The target is the ChsH2 rubredoxin-like zinc ribbon domain-containing protein from Alcaligenaceae.

Target sequence: MSIKVSQCCSCGHLVYPARLWCPACGHDQARAAAVEYAELQAWTVLPSRDGAPATVVATVRALPVGPVLVVRLEESPVQAGQRLSLFERDMDGQALPCARVLAEPQT

Starting minibinder sequence: MRLVLRLWRRLMRFHASPALAEQAAAQMQQFLDTMRVPGPLSRRMRRRQKRAFRRQLRRFAAQFGIVSPADLRALDEMTEAYARLLQ

Nothing here comes from a binding experiment; every structure and every outcome is a prediction.

## Mutant 1: P38→V and Q63→F

We begin with two binder mutations, P38→V and Q63→F. P38 sits in a loop against the target's W21. Q63, on helix 3, hydrogen-bonds to the target backbone at V70 and P97, touches V71 and P97, and bonds to R72 through its own backbone.

Predicted affinity decreases sharply. No reliable binding mode emerges, so we cannot divide the blame between the mutations. The starting design remains the parent sequence, the one we build on.

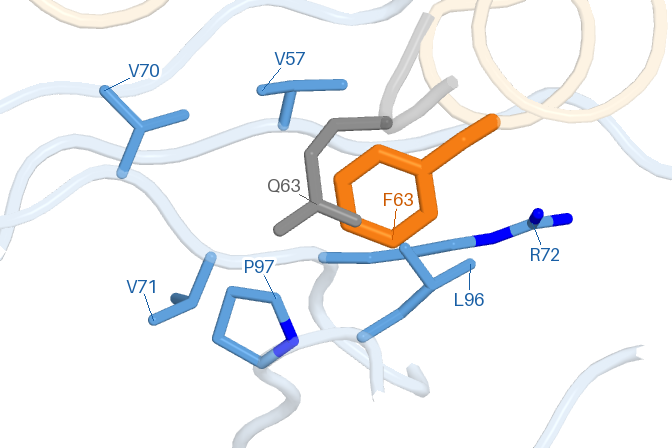
Q63→F beside target V70, V71, R72 and P97, with the old side chain gray, the new one orange and target residues blue. Each close-up shows one of several predicted models, with close polar atoms joined by dashes; the text counts only contacts that most of the models share.

## Mutant 2: Q63→Y

Now take Q63→Y alone, putting tyrosine where glutamine reaches the backbone of target V70 and P97.

Here predicted affinity decreases, and the binder's placement is uncertain. Perhaps a rigid aromatic ring fits poorly in a space that accepts the slimmer glutamine.

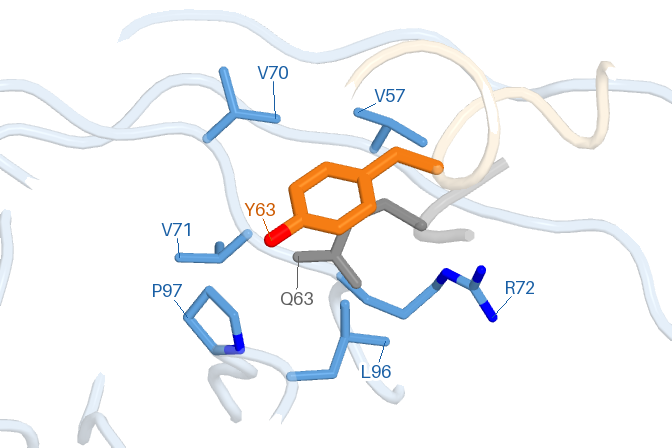
Q63→Y among target V57, V70, V71, R72, L96 and P97.

## Mutant 3: Q30→N

On helix 2, Q30→N shortens a side chain that only grazes the target's T59 and V68.

Predicted affinity is essentially unchanged, and we keep Q30. Asparagine still brushes V68, while binder Q49 loses contact with target L20. With so light a touch, the length of this side chain probably matters little.

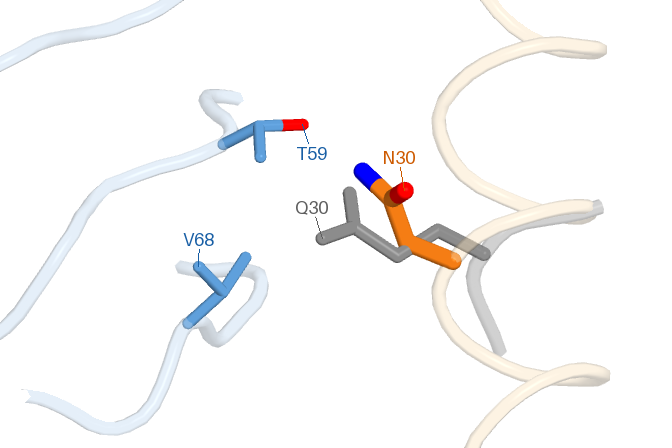
Q30→N next to target T59 and V68.

## Mutant 4: Q49→I and Q56→Y

Q49→I and Q56→Y make helix 3 more hydrophobic. In the parent sequence, Q49 rests on the target's L20 and Q56 on its P17.

The result is a large decrease in predicted affinity, with no trustworthy complex to inspect. Nonpolar neighbors evidently do not guarantee that a greasier residue helps; the branching of isoleucine or the bulk of tyrosine could be responsible.

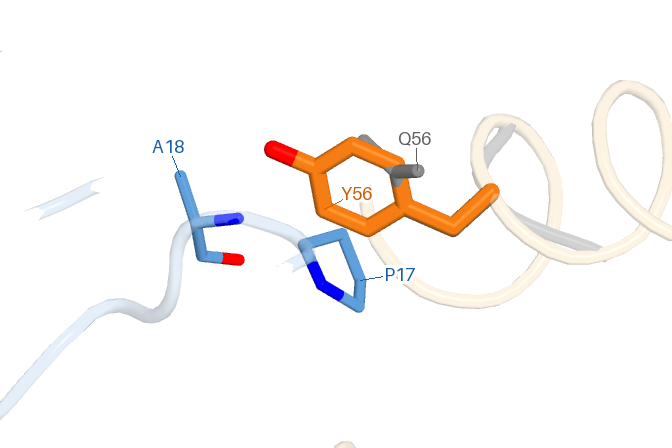
Q56→Y overlaid on the parent's pose, near target P17 and A18.

## Mutant 5: Q23→R and A62→I

Next come Q23→R on helix 2 and A62→I on helix 3. Q23 lies against target T44. A62 touches target L96, and its backbone hydrogen-bonds to R72.

Predicted affinity increases greatly, and this becomes the parent sequence. R23 keeps the T44 contact and adds a hydrogen bond to the backbone of target W43. I62 retains alanine's contacts and extends to target M91, D92 and Q94. Nearby, binder R59 engages Q94 and binder V67 meets D92, though Q63 stops packing against target P97. Isoleucine plausibly fills space that alanine leaves empty, but either mutation could supply the gain.

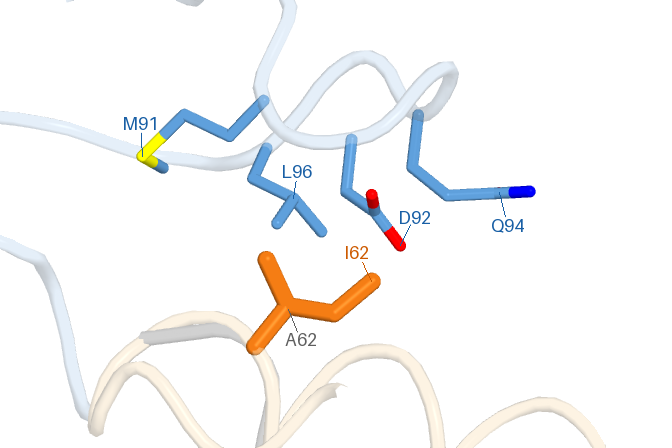
A62→I with target M91, D92, Q94 and L96.

## Mutant 6: R23→V and Q49→Y

R23→V replaces the arginine we just saw contacting target W43 and T44. With it comes Q49→Y, at the glutamine beside target L20.

We see a steep decrease in predicted affinity, and the binder cannot be placed with confidence. Valine has no side-chain hydrogen bond to offer, and tyrosine may crowd its neighbors, but both explanations are conjecture.

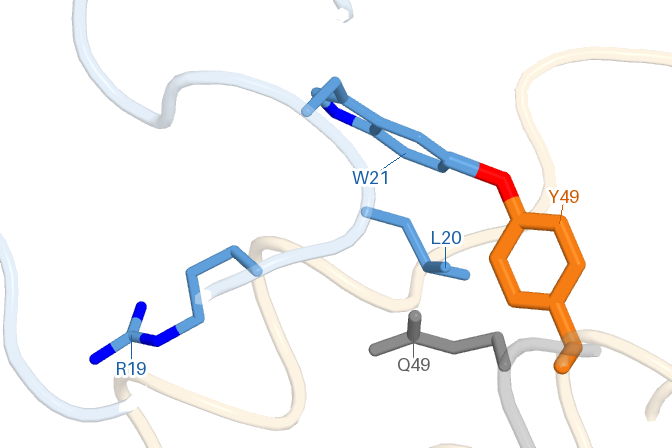
Q49→Y near target R19, L20 and W21.

## Mutant 7: L41→G

L41→G removes a loop side chain that, along with binder V37, P38 and M45, nestles against the target's W21.

This time predicted affinity decreases. Glycine makes no lasting contact with the target. The likely cost is lost hydrophobic cover for the tryptophan ring, and perhaps a floppier loop too.

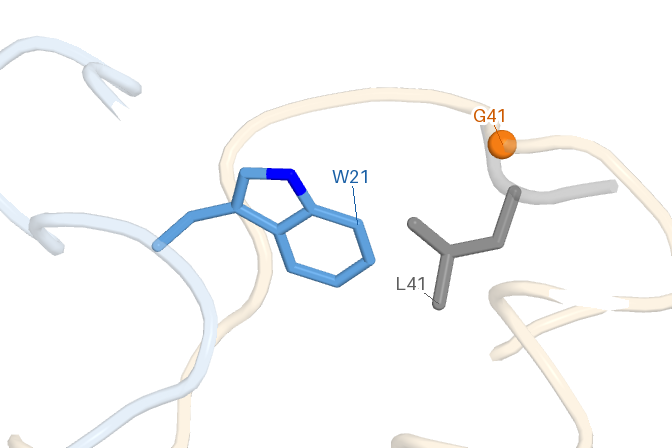
L41→G beside target W21.

## Mutant 8: M35→D and V37→Q

Staying in this region, consider M35→D and V37→Q. M35, at the end of helix 2, skims target P17 and R19, while V37 leans on W21.

Predicted affinity decreases markedly, and no dependable arrangement of the two proteins appears. You might expect aspartate to pair with R19, but we have no evidence that it does. Making both residues polar may disrupt the hydrophobic packing around W21.

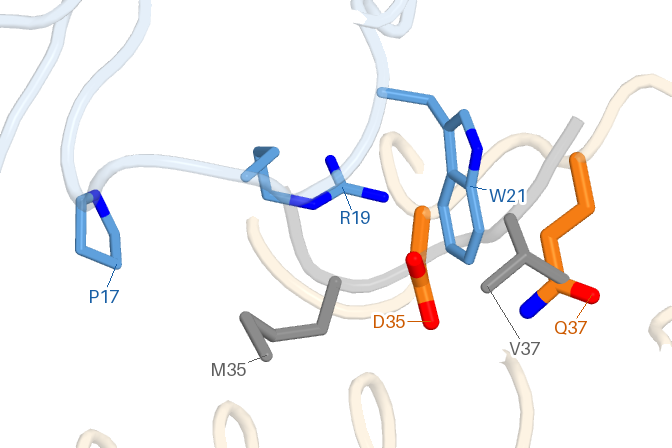
M35→D and V37→Q superimposed on the parent's pose, with target P17, R19 and W21.

## Mutant 9: Q63→L

With Q63→L we return to the glutamine that touches target V71 and hydrogen-bonds to the backbone of V70 and P97.

Predicted affinity increases, so L63 joins the parent sequence. Leucine settles against target V70, V71 and L96, keeping the backbone bond to R72. Glutamine's side-chain hydrogen bonds are gone, as is the bond from binder R23 to target W43. This largely nonpolar site seems to reward a medium-sized hydrophobic residue, perhaps because a buried amide must give up water to make its bonds.

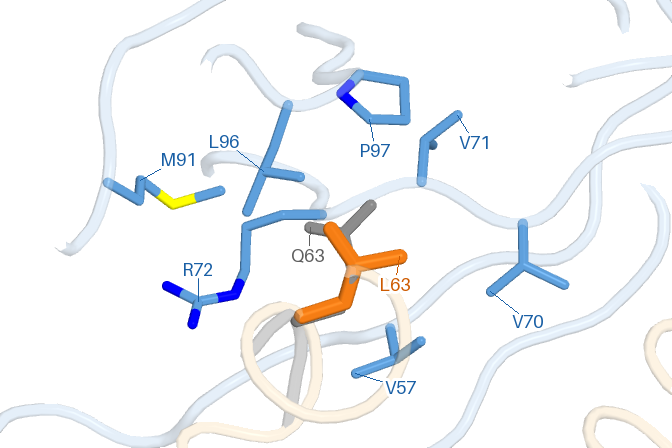
Q63→L among target V70, V71, R72, L96 and P97.

## Mutant 10: M35→H and Q56→D

Now we combine M35→H with Q56→D. In the current parent sequence, M35 contacts target R19 and Q56 contacts target P17.

Predicted affinity holds about level, and the pair is not adopted. H35 stays against R19 and adds a hydrogen bond from its own backbone, D56 still touches P17, and binder L20 meets target V45. The replacements may simply do much the same job as the originals, or their effects may cancel.

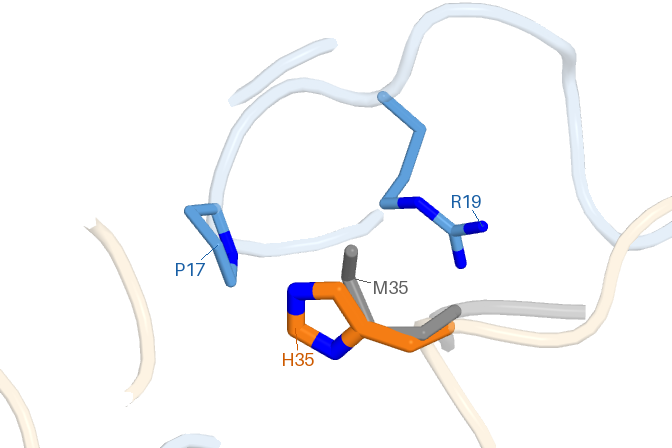
M35→H alongside target P17 and R19.

## Mutant 11: Q49→K and F64→K

Q49→K and F64→K put two positive charges on helix 3. Q49 touches target L20 and W21, and the ring of F64 sits on target L46 and V57.

A large decrease in predicted affinity follows, without a credible docked structure. Both lysines would face hydrophobic surfaces, where burying a charge is costly. That is a plausible cause, though we cannot say which site matters more.

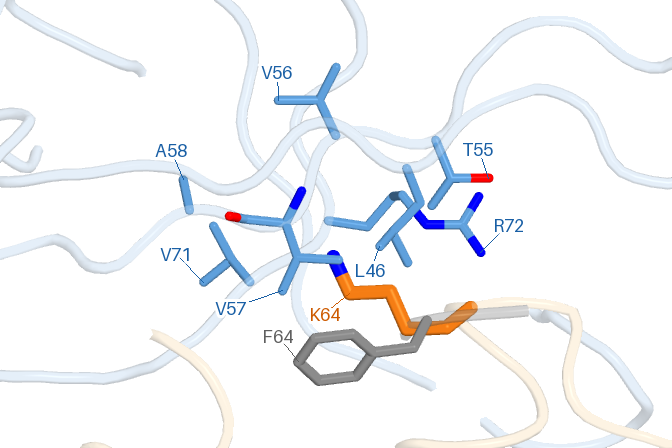
F64→K laid onto the parent's pose, with target residues including L46, T55 and V57.

## Mutant 12: Q56→D and I66→E

Q56→D appears again, now with I66→E. Q56 lies against target P17, while I66, in a loop, has no persistent partner on the target.

Predicted affinity increases, and both mutations enter the parent sequence. D56 forms a salt bridge with target R19, and binder T34 now packs against that arginine too. E66 makes no stable contact, and binder M12 and I62 lose touch with target L46 and Q94, respectively. The salt bridge is a tempting explanation, but the same aspartate shows neither bridge nor gain alongside H35. E66 may therefore contribute in a way the contacts do not reveal.

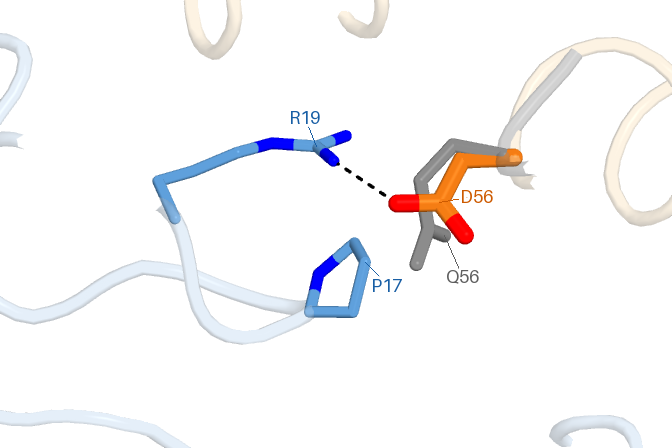
Q56→D with target P17 and R19.

## Mutant 13: R36→F and R59→L

R36→F and R59→L exchange two arginines for hydrophobic residues. R36, in a loop, hydrogen-bonds to the backbone of target P23. R59, on helix 3, bonds to target Q94 and the backbone of A95, and touches L96.

Predicted affinity decreases strongly. F36 finds no consistent partner, and L59 lies against Q94, L96 and P97 without hydrogen bonds. Among other shifts, binder Q27 loses its bonds to target T44 and V57. The new packing probably cannot repay polar losses spread so widely.

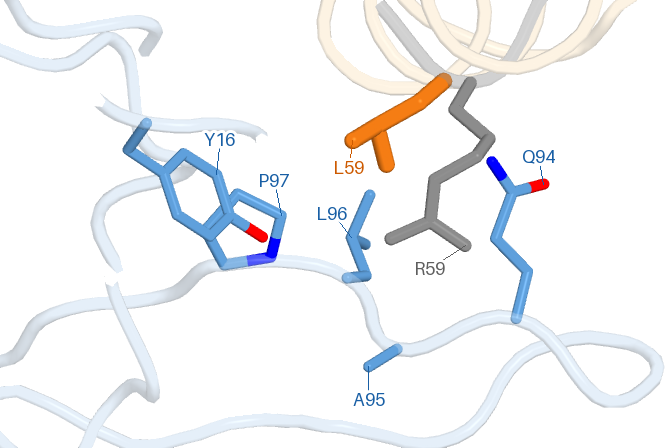
R59→L near target Y16, Q94, A95, L96 and P97.

## Mutant 14: L20→H and T34→D

On the binder's helix 2, we have L20→H and T34→D. This L20 touches target P47. T34 fits against target V15 and R19, hydrogen-bonding to the arginine through both side chain and backbone.

The pair decreases predicted affinity. H20 shifts to target T44, and D34 keeps only V15. Binder R23 and Q27 lose their hold on T44, and Q27 its bond to target V57, although binder D71 gains a salt bridge with target R49. Either disturbed region could explain the decline. Notice that an acid placed near R19 need not pair with it.

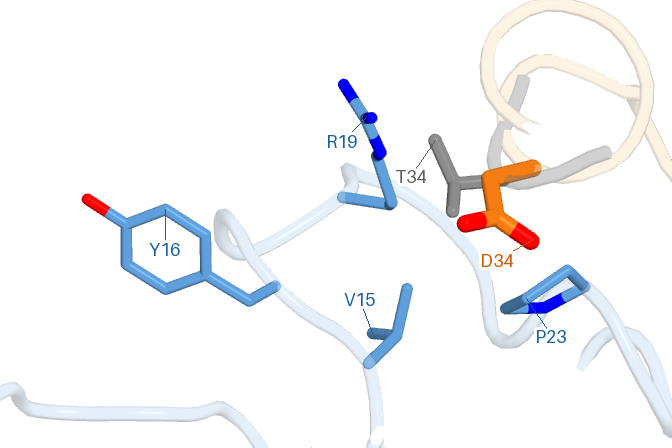
T34→D beside target V15, Y16, R19 and P23.

## Mutant 15: L63→W

L63→W enlarges the leucine that sits among target V70, V71, L96 and P97 and bonds through its backbone to R72.

Predicted affinity decreases substantially. Tryptophan still touches V70, L96 and P97 but loses V71 and the R72 bond, and neighboring binder I62 parts from target M91 and D92. The ring is probably too bulky to let the helix seat properly, a reading that also fits the tyrosine and phenylalanine mutants.

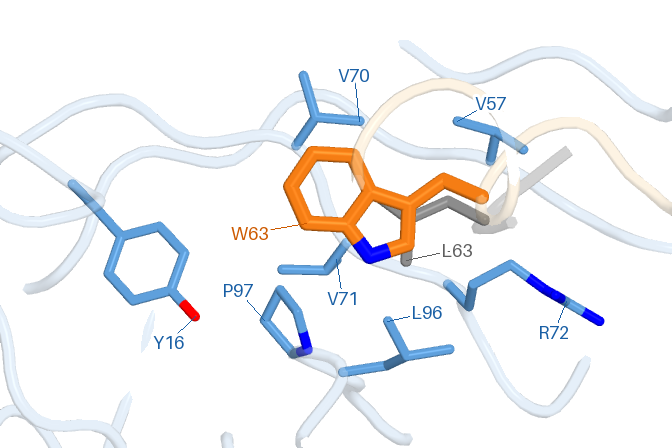
L63→W amid target V70, V71, R72, L96 and P97.

## Mutant 16: R59→W

R59→W changes only the arginine that hydrogen-bonds to target Q94 and the A95 backbone and rests on L96.

We get a decrease in predicted affinity. Tryptophan preserves the A95 bond and contacts Q94, A95 and P97, but the Q94 hydrogen bond disappears, and binder I62 loses target D92 and L96. Together with the leucine mutant, this suggests that the site prefers a long, flexible hydrogen-bond donor.

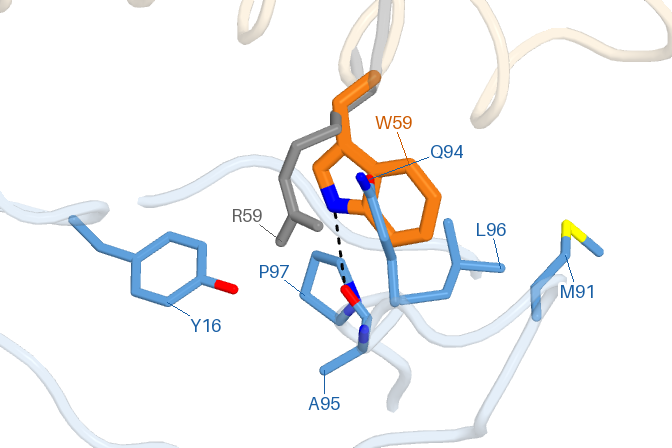
R59→W with target Y16, M91, Q94, A95, L96 and P97.

## What the target wants from a binder

The best design overall is mutant 12, which carries Q23→R, Q56→D, A62→I, Q63→L and I66→E. Its predicted affinity is far above that of the start, and its interface is modelled with confidence.

Final sequence: MRLVLRLWRRLMRFHASPALAERAAAQMQQFLDTMRVPGPLSRRMRRRQKRAFRRDLRRFAILFGEVSPADLRALDEMTEAYARLLQ

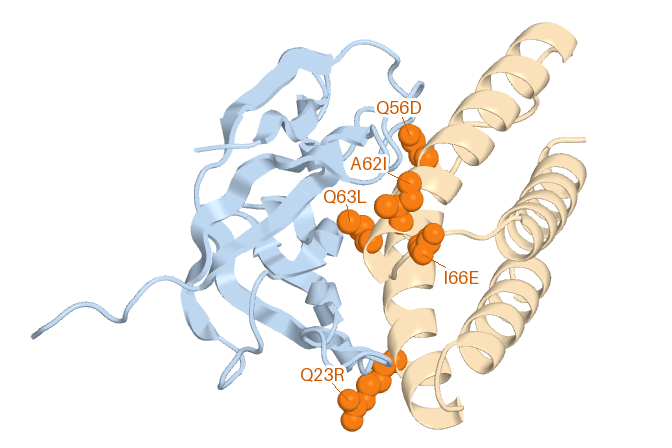
The final complex, with the target pale blue, the binder pale orange and side chains that differ from the start as orange spheres.

On helix 3, the predictions favor medium-sized aliphatic residues. The clearest case is leucine at 63, facing target V70, V71 and L96. Isoleucine at 62, reaching target M91, is favored as a pair with arginine at 23. Hydrophobic cover also appears useful over target W21, from binder L41 and probably V37 and P38, and over target L46 and V57 from F64, although only L41 is tested alone.

Around these patches, the predictions favor well-placed polar groups: arginine at 59 for target Q94 and A95 and, more tentatively, threonine at 34 and aspartate at 56 for target R19, with the aspartate accompanied by glutamate at 66. Binder Q27 is never mutated, but its hydrogen bonds to target T44, V57 and T59 look worth preserving.

They disfavor aromatic rings at 63, glycine at 41 and hydrophobic replacements at 59. On the weaker evidence of paired mutations, they also discourage replacing Q49 or putting polar and charged residues where the binder covers the target's hydrophobic surfaces.